Biochemist: The target is an acyl carrier protein from Streptomyces.

Target sequence: MSTQQTKSTAEGTEAAHLDQVLAIVRAALGKPGLTPDDEVMDYGGTSLSVVLILSKLKNELGLGVDLRALDGSVTARSLVRASR

Starting minibinder: SEEKDIIRRLDRLLEAIIEAVESEDVDNERLLELVERFRELARENEGIGEDMVEIAEEIIEALKSPDFSRRRARRLAFFLRIFFLDFIEDNADD

Computed backbone of the complex, before any changes:
């Protein structure tokens, strides 16, 4: 049996971050069934919830989100796409 | 300071905008008036408000659209508040 260790490609990084970000958003809203494309404000989110989520993304994942890149949409996917 | 006074006035306007957009009996003329006041005050301090001016202008366009929806207005106001809160956090006094 061969042993393989591979590292994620740059393209795989968005998918890995999406799972982590989605978990944080789900926990913040108390919505375990939230999808990556569900708008936070439609599922009980407030502007303060979003600020808390941004803080957790920075502190727990090291992700800084560019608010201008969100283009008026706050979802787990848009947060990942706007993150660095 | 004068900057702190402007921030305080913007905060009060934004609270009124949020209350209006969350109301079951939202009055588009009242909401339009509040957002226009927010936009003008933000324009007086370009260091504070360029992104917020752009969002406020988008709200104004939505309120004047024949396809107006309360959901779209709420979404934009929600986003305006995110920018405002983030701005305050970034510019907290020492």
């Amino acid at each position: 049996m061969s042993t393989q260790q591979t590292k994620s490609t740059a393209e795989g990084t968005e998918a890995a971050h999406l799972d982590q970000v989605l978990a944080i958003v789900r926990a913040a809203l108390g919505k375990p069934g939230l999808t990556p494309d569900d708008e936070v404000m439609d599922y009980g989110g407030t502007s303060l919830s979003v600020v808390l989520i941004l803080s957790k993304l920075k502190n727990e994942l090291g992700l800084g989100v560019d608010l201008r890149a969100l283009d008026g949409s706050v979802t787990a996917r848009s947060l990942v796409r706007a993150s660095r | 300071s004068e900057e702190k006074d402007i921030i305080r006035r913007l905060d009060r306007l934004l609270e009124a905008i949020i209350e209006a957009v969350e109301s079951e009996d939202v009055d588009n003329e009242r909401l339009l008036e509040l957002v226009e006041r927010f936009r003008e005050l933000a324009r007086e301090n370009e260091g504070i408000g360029e992104d917020m001016v752009e969002i406020a202008e988008e709200i104004i366009e939505a309120l004047k659209s024949p396809d107006f929806s309360r959901r779209r207005a709420r979404r934009l106001a929600f986003f305006l508040r995110i920018f405002f809160l983030d701005f305050i956090e970034d510019n907290a006094d020492d």

The structures and binding effects we discuss are all computed, and would need confirming by experiment.

Would the binder substitutions F78M/F79K/F83W disrupt binding?

Structural biologist: Yes, predicted binding is severely disrupted. These phenylalanines sit on binder helix 4: F78 lies against target M41, V50 and the G45 to S47 stretch, F79 against target L70, G72 and V74, and F83 against target L67 and R68. The variant cannot be placed reliably. Burying lysine's charge may be costly, though any of the substitutions could contribute. The starting design remains the current lead.

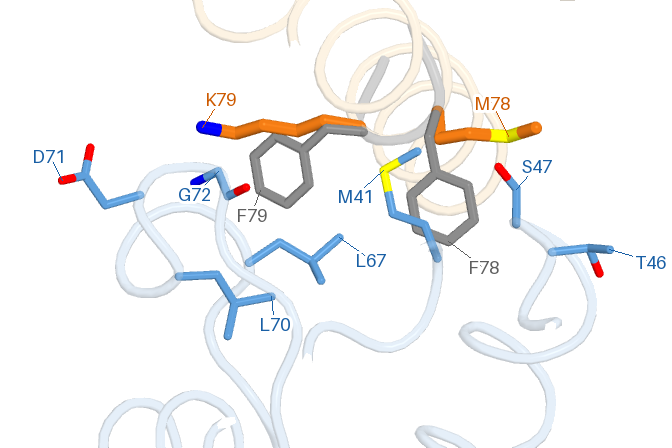
F78M/F79K overlaid on the earlier pose near target M41, S47 and L70, with old side chains gray, new ones orange and target residues blue. In every panel, a dashed line is a polar contact in that particular model; the text follows the consensus of the predictions, so the two can differ.

Biochemist: Is it true that F79V/R81L/I82F would leave binding unaffected?

Structural biologist: No, binding is expected to drop sharply, with no dependable bound arrangement. On helix 4, binder R81 meets target S47, and binder I82 meets target S47, V50 and L67. Valine might underfill the space at 79 while phenylalanine crowds 82, and leucine removes a polar group beside the serine. None is kept.

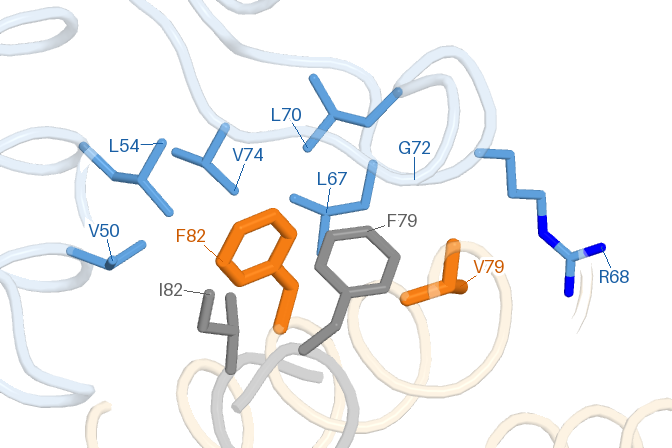
I82F/F79V beside target V50, L67, L70 and V74.

Biochemist: My colleague thinks L14I/R71E/D94N binds more poorly than the current lead. Is that so?

Structural biologist: No, predicted binding is comparable, so the lead stays. Binder positions 14, in helix 1, and 94, at the tail, make no lasting target contact. Reversing the charge at 71, on helix 4, removes a salt bridge to target D42, and binder F83 loses contact with target R68. Both interactions appear dispensable here.

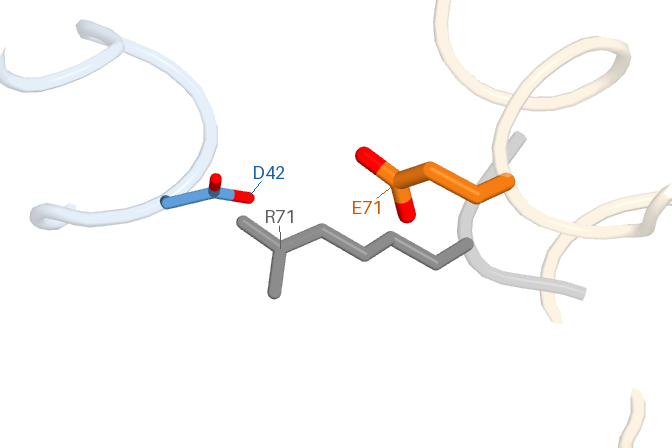
R71E with target D42.

Biochemist: Could you help me understand how F79S/L85Y affects recognition of the target?

Structural biologist: Modelled recognition suffers badly, and the pair is dropped. Serine would offer little of the nonpolar surface that binder F79 presents to target L70 and V74. Further along helix 4, tyrosine may be too bulky where L85 meets target S47 and V51. Without a trustworthy complex, both explanations are inferences.

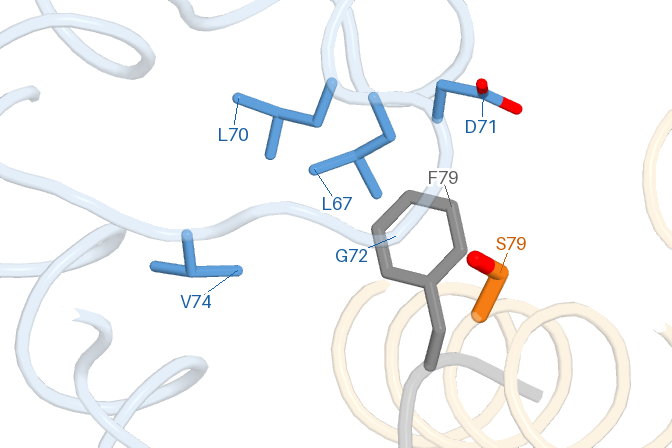
F79S near target L70, G72 and V74.

Biochemist: Does R71A/F79K/F83Y reduce affinity?

Structural biologist: Yes, computed affinity falls steeply and no clear binding mode emerges, so the lead is unchanged. Alanine cannot bridge to target D42, but losing that bridge is tolerated in the R71E step. I therefore suspect the charge at binder position 79, or the hydroxyl added to the ring facing target L67 and R68.

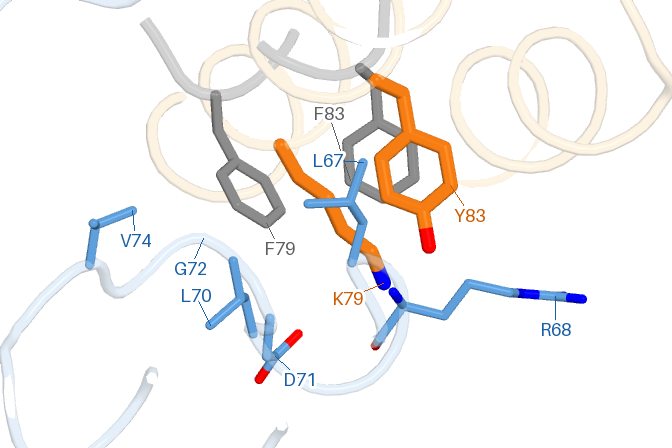
F79K/F83Y with target L67, R68, L70 and V74.

Biochemist: Would R74Q/R75G disrupt binding?

Structural biologist: Yes, a large loss is predicted, and neither is retained. Both helix 4 arginines rest against target M41, and binder R75 also forms a salt bridge with target E39. The variant's placement is uncertain, but it removes positive charge near an acidic patch, and glycine may loosen the helix as well as uncover the methionine.

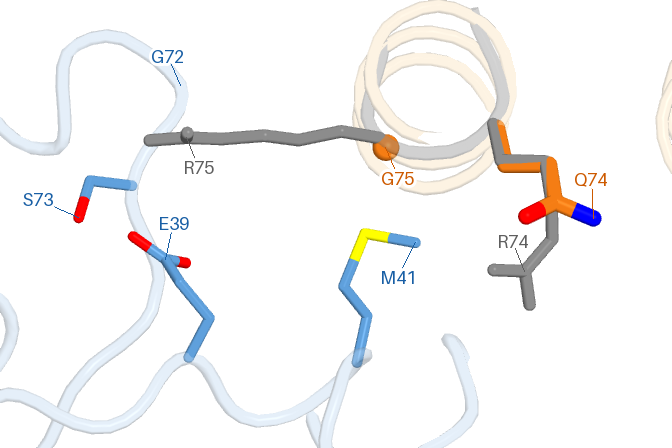
R75G/R74Q overlaid on the earlier pose near target E39 and M41.

Biochemist: Is it true that binding would be unaffected by R75M/I82H?

Structural biologist: No, predicted binding drops, so the lead stands. Methionine cannot replace arginine's charge pairing with target E39, and histidine brings a polar ring to where isoleucine touches target V50 and L67. Either could matter, and the modelled complex is too uncertain to show new contacts.

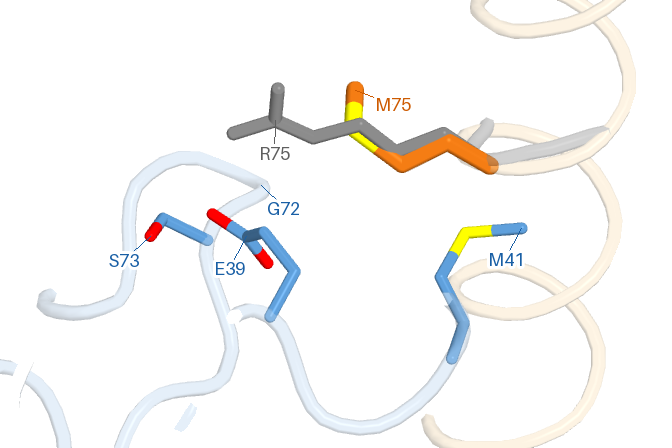
R75M overlaid on the earlier pose near target E39, M41 and G72.

Biochemist: My colleague expects I82H/F83S to bind more poorly than the current lead. What is your opinion?

Structural biologist: The prediction backs your colleague, by a wide margin. Binder I82 and F83 both cover target L67, and making them polar plausibly strips away that hydrophobic cover. The variant finds no convincing position on the target and is set aside.

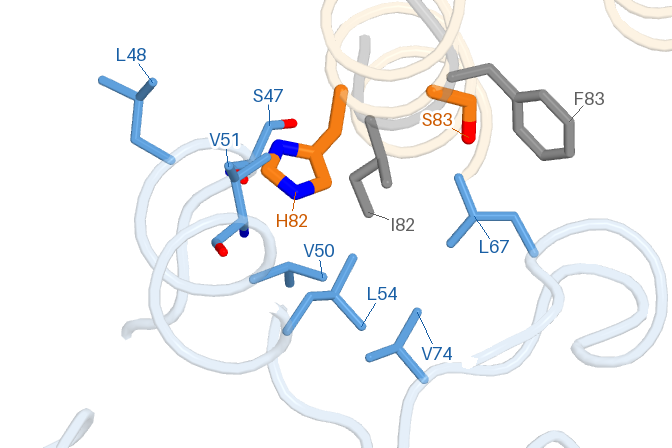
I82H/F83S overlaid on the earlier pose near target S47, V50 and L67.

Biochemist: I wonder what I82L/D90N does to recognition.

Structural biologist: Predicted recognition improves, and this becomes the current lead. Binder L82 keeps the contacts with target V50 and L67 but leaves S47. Meanwhile, binder F79 gains target S73, and binder F78 loses target G45. Leucine branches further from the backbone and generally favors helices, which may suit this site. Position 90, also on helix 4, has no stable target contact either way, but removing its charge could contribute.

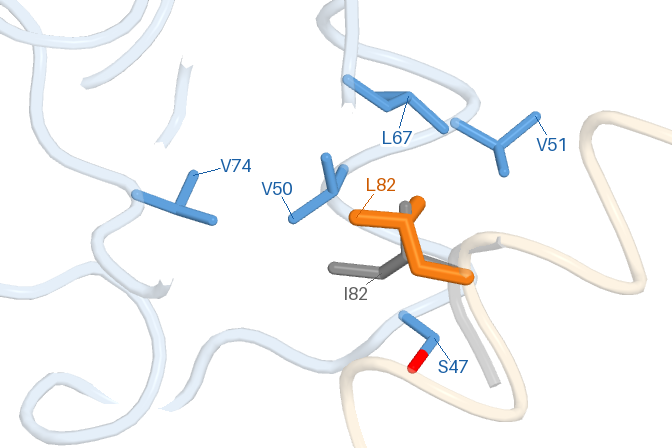
I82L among target S47, V50 and L67.

Biochemist: Does R75Q/L82I lower affinity?

Structural biologist: No, computed affinity seems steady, and the lead keeps R75 and L82. In this lead, binder R75 contacts only target M41, which glutamine also reaches. Isoleucine regains target S47 and binder F78 regains target G45, while binder F79 loses target S73 and V74, and binder L85 loses target V51. These shifts may roughly cancel.

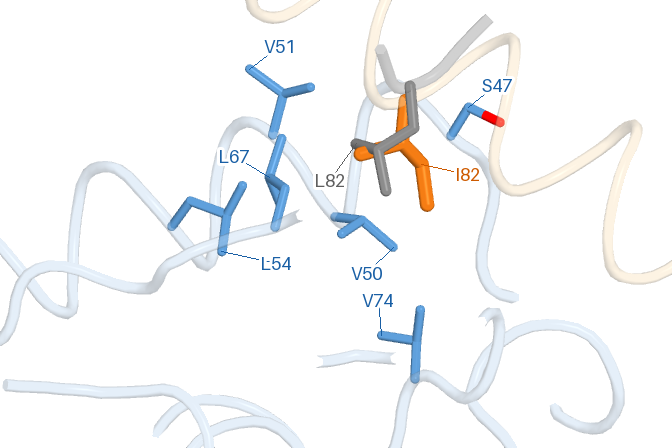
L82I among target S47, V50, V51 and L67.

Biochemist: Would R71A/F79L disrupt binding?

Structural biologist: Yes, modelled binding is much weaker, with no reliable complex, so both are discarded. Leucine is hydrophobic, but may not match the ring's reach across target L70, G72, S73 and V74. Alanine also gives up the bridge to target D42, so I cannot blame F79L alone.

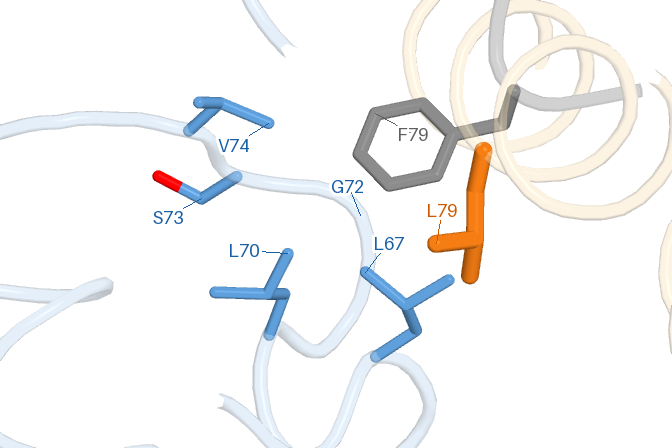
F79L beside target L70, G72, S73 and V74.

Biochemist: Is it true that E50S/R75K/D94N would make no difference to binding?

Structural biologist: No, binding is predicted to rise, and all three enter the current lead. Where arginine touches only target M41, binder K75 keeps that contact, forms a salt bridge with target E39 and donates a hydrogen bond to the backbone of target G72. The shorter side chain may position its charge better. Binder positions 50, in helix 3, and 94 have no persistent target contacts, though their share cannot be separated.

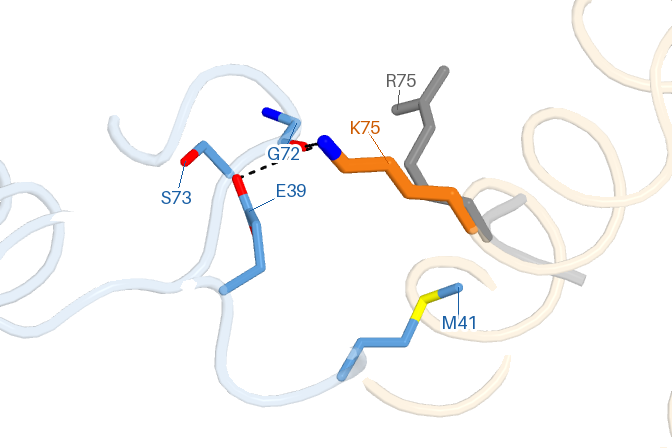
R75K with target E39, M41 and G72.

Biochemist: Is K4R/I6V a poorer binder than the current lead, as my colleague thinks?

Structural biologist: No, expected binding is similar, and the pair is not adopted. Both are conservative substitutions in binder helix 1, and neither position engages the target before or after.

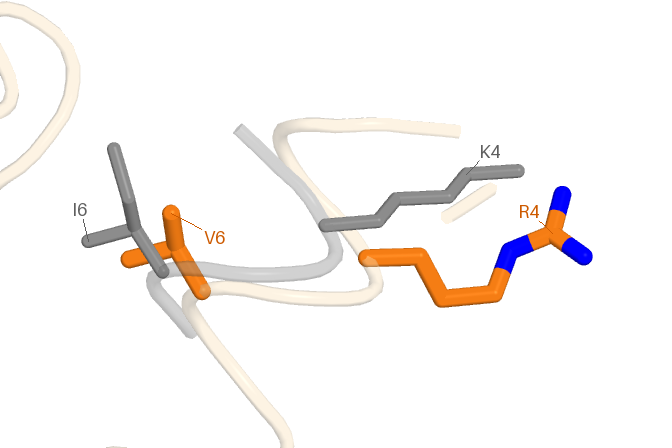
K4R/I6V, with no target residue close enough to draw.

Biochemist: Can you explain how R74N/K75Q/F78Y affects recognition?

Structural biologist: Recognition suffers greatly in the prediction, leaving the bound arrangement unresolved and the lead unchanged. Asparagine may fall short of target M41, and glutamine cannot form the salt bridge to target E39. Binder F78 fits against target M41, T46, S47 and V50, where an added hydroxyl might lack room or a partner. Glutamine at 75 is tolerated in an earlier step, but there it replaces an arginine making fewer interactions.

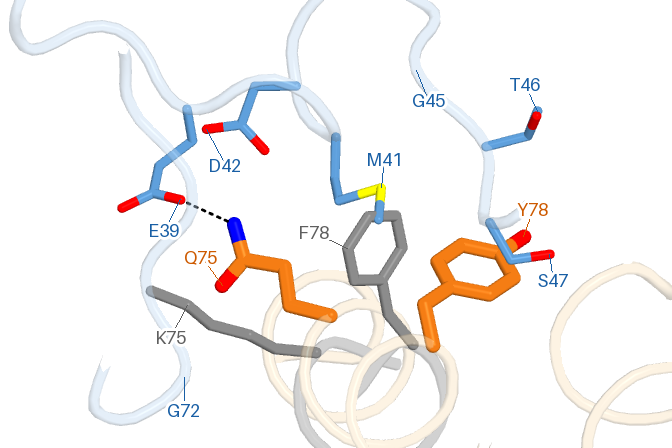
F78Y/K75Q near target E39, M41, T46 and S47.

Biochemist: Does A62G/E89A reduce affinity?

Structural biologist: No, computed affinity increases, making this the current lead. Binder positions 62, in helix 3, and 89, in helix 4, lack sustained target contacts in either design, and binder R74 loses its contact with target M41. The contacts do not explain the gain.

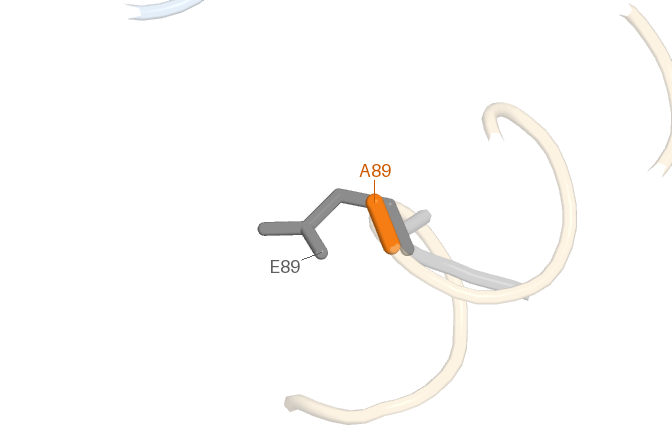
E89A, with no target residue near enough to show.

Biochemist: Would E24P/D51S disrupt binding?

Structural biologist: No, predicted binding looks undisturbed, and the lead stays. Binder position 24 is in a loop that does not engage the target. Binder D51, on helix 3, forms a salt bridge with target R68, whereas serine only grazes it, suggesting that this bridge adds little.

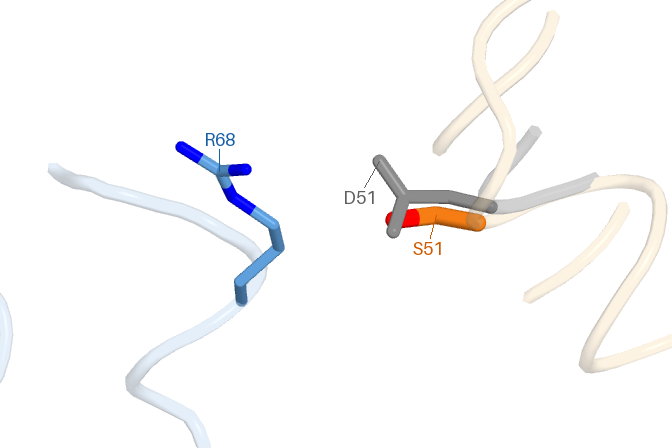
D51S with target R68.

Biochemist: Which design comes out best overall?

Structural biologist: The one carrying E50S/A62G/R75K/I82L/E89A/D90N/D94N. It is predicted to bind far better than the start, with a confidently modelled interface.

Its sequence: SEEKDIIRRLDRLLEAIIEAVESEDVDNERLLELVERFRELARENEGIGSDMVEIAEEIIEGLKSPDFSRRRARKLAFFLRLFFLDFIANNADN

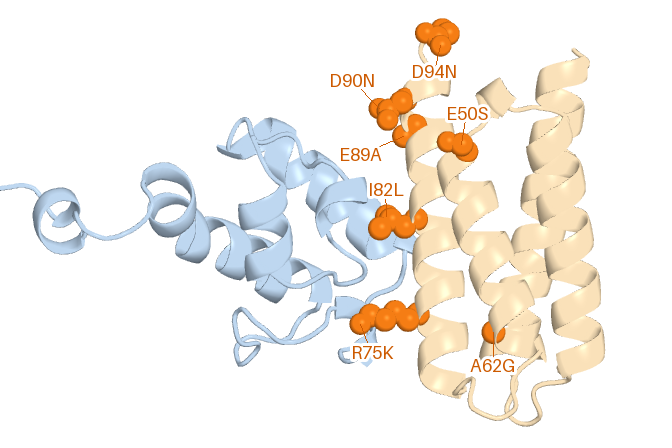
The whole final complex, with the target pale blue, the binder pale orange and side chains that differ from the start as orange spheres.

Biochemist: What does this target want from a binder?

Structural biologist: The predictions favor a hydrophobic face on binder helix 4. F78 lies between target M41 and V50, with a backbone hydrogen bond to target S47. F79 covers target L70 and the G72 to V74 loop, L82 meets target V50 and L67, F83 meets target L67 and R68, and L85 meets target S47, L48 and V51. That suggests phenylalanines at 78, 79 and 83, and medium aliphatic side chains at 82 and 85.

At the edge, they favor lysine at binder position 75, reaching target E39, M41 and G72, while binder R81 and D86 touch target S47 and L67 respectively. The salt bridges from binder D51 and R71 each seem expendable.

They argue against polar, charged or markedly resized residues on the hydrophobic face, and against glycine at 75. Every variant replacing binder F79 fares far worse, though always with other substitutions, so the evidence supports preserving this face as a whole more firmly than any single residue.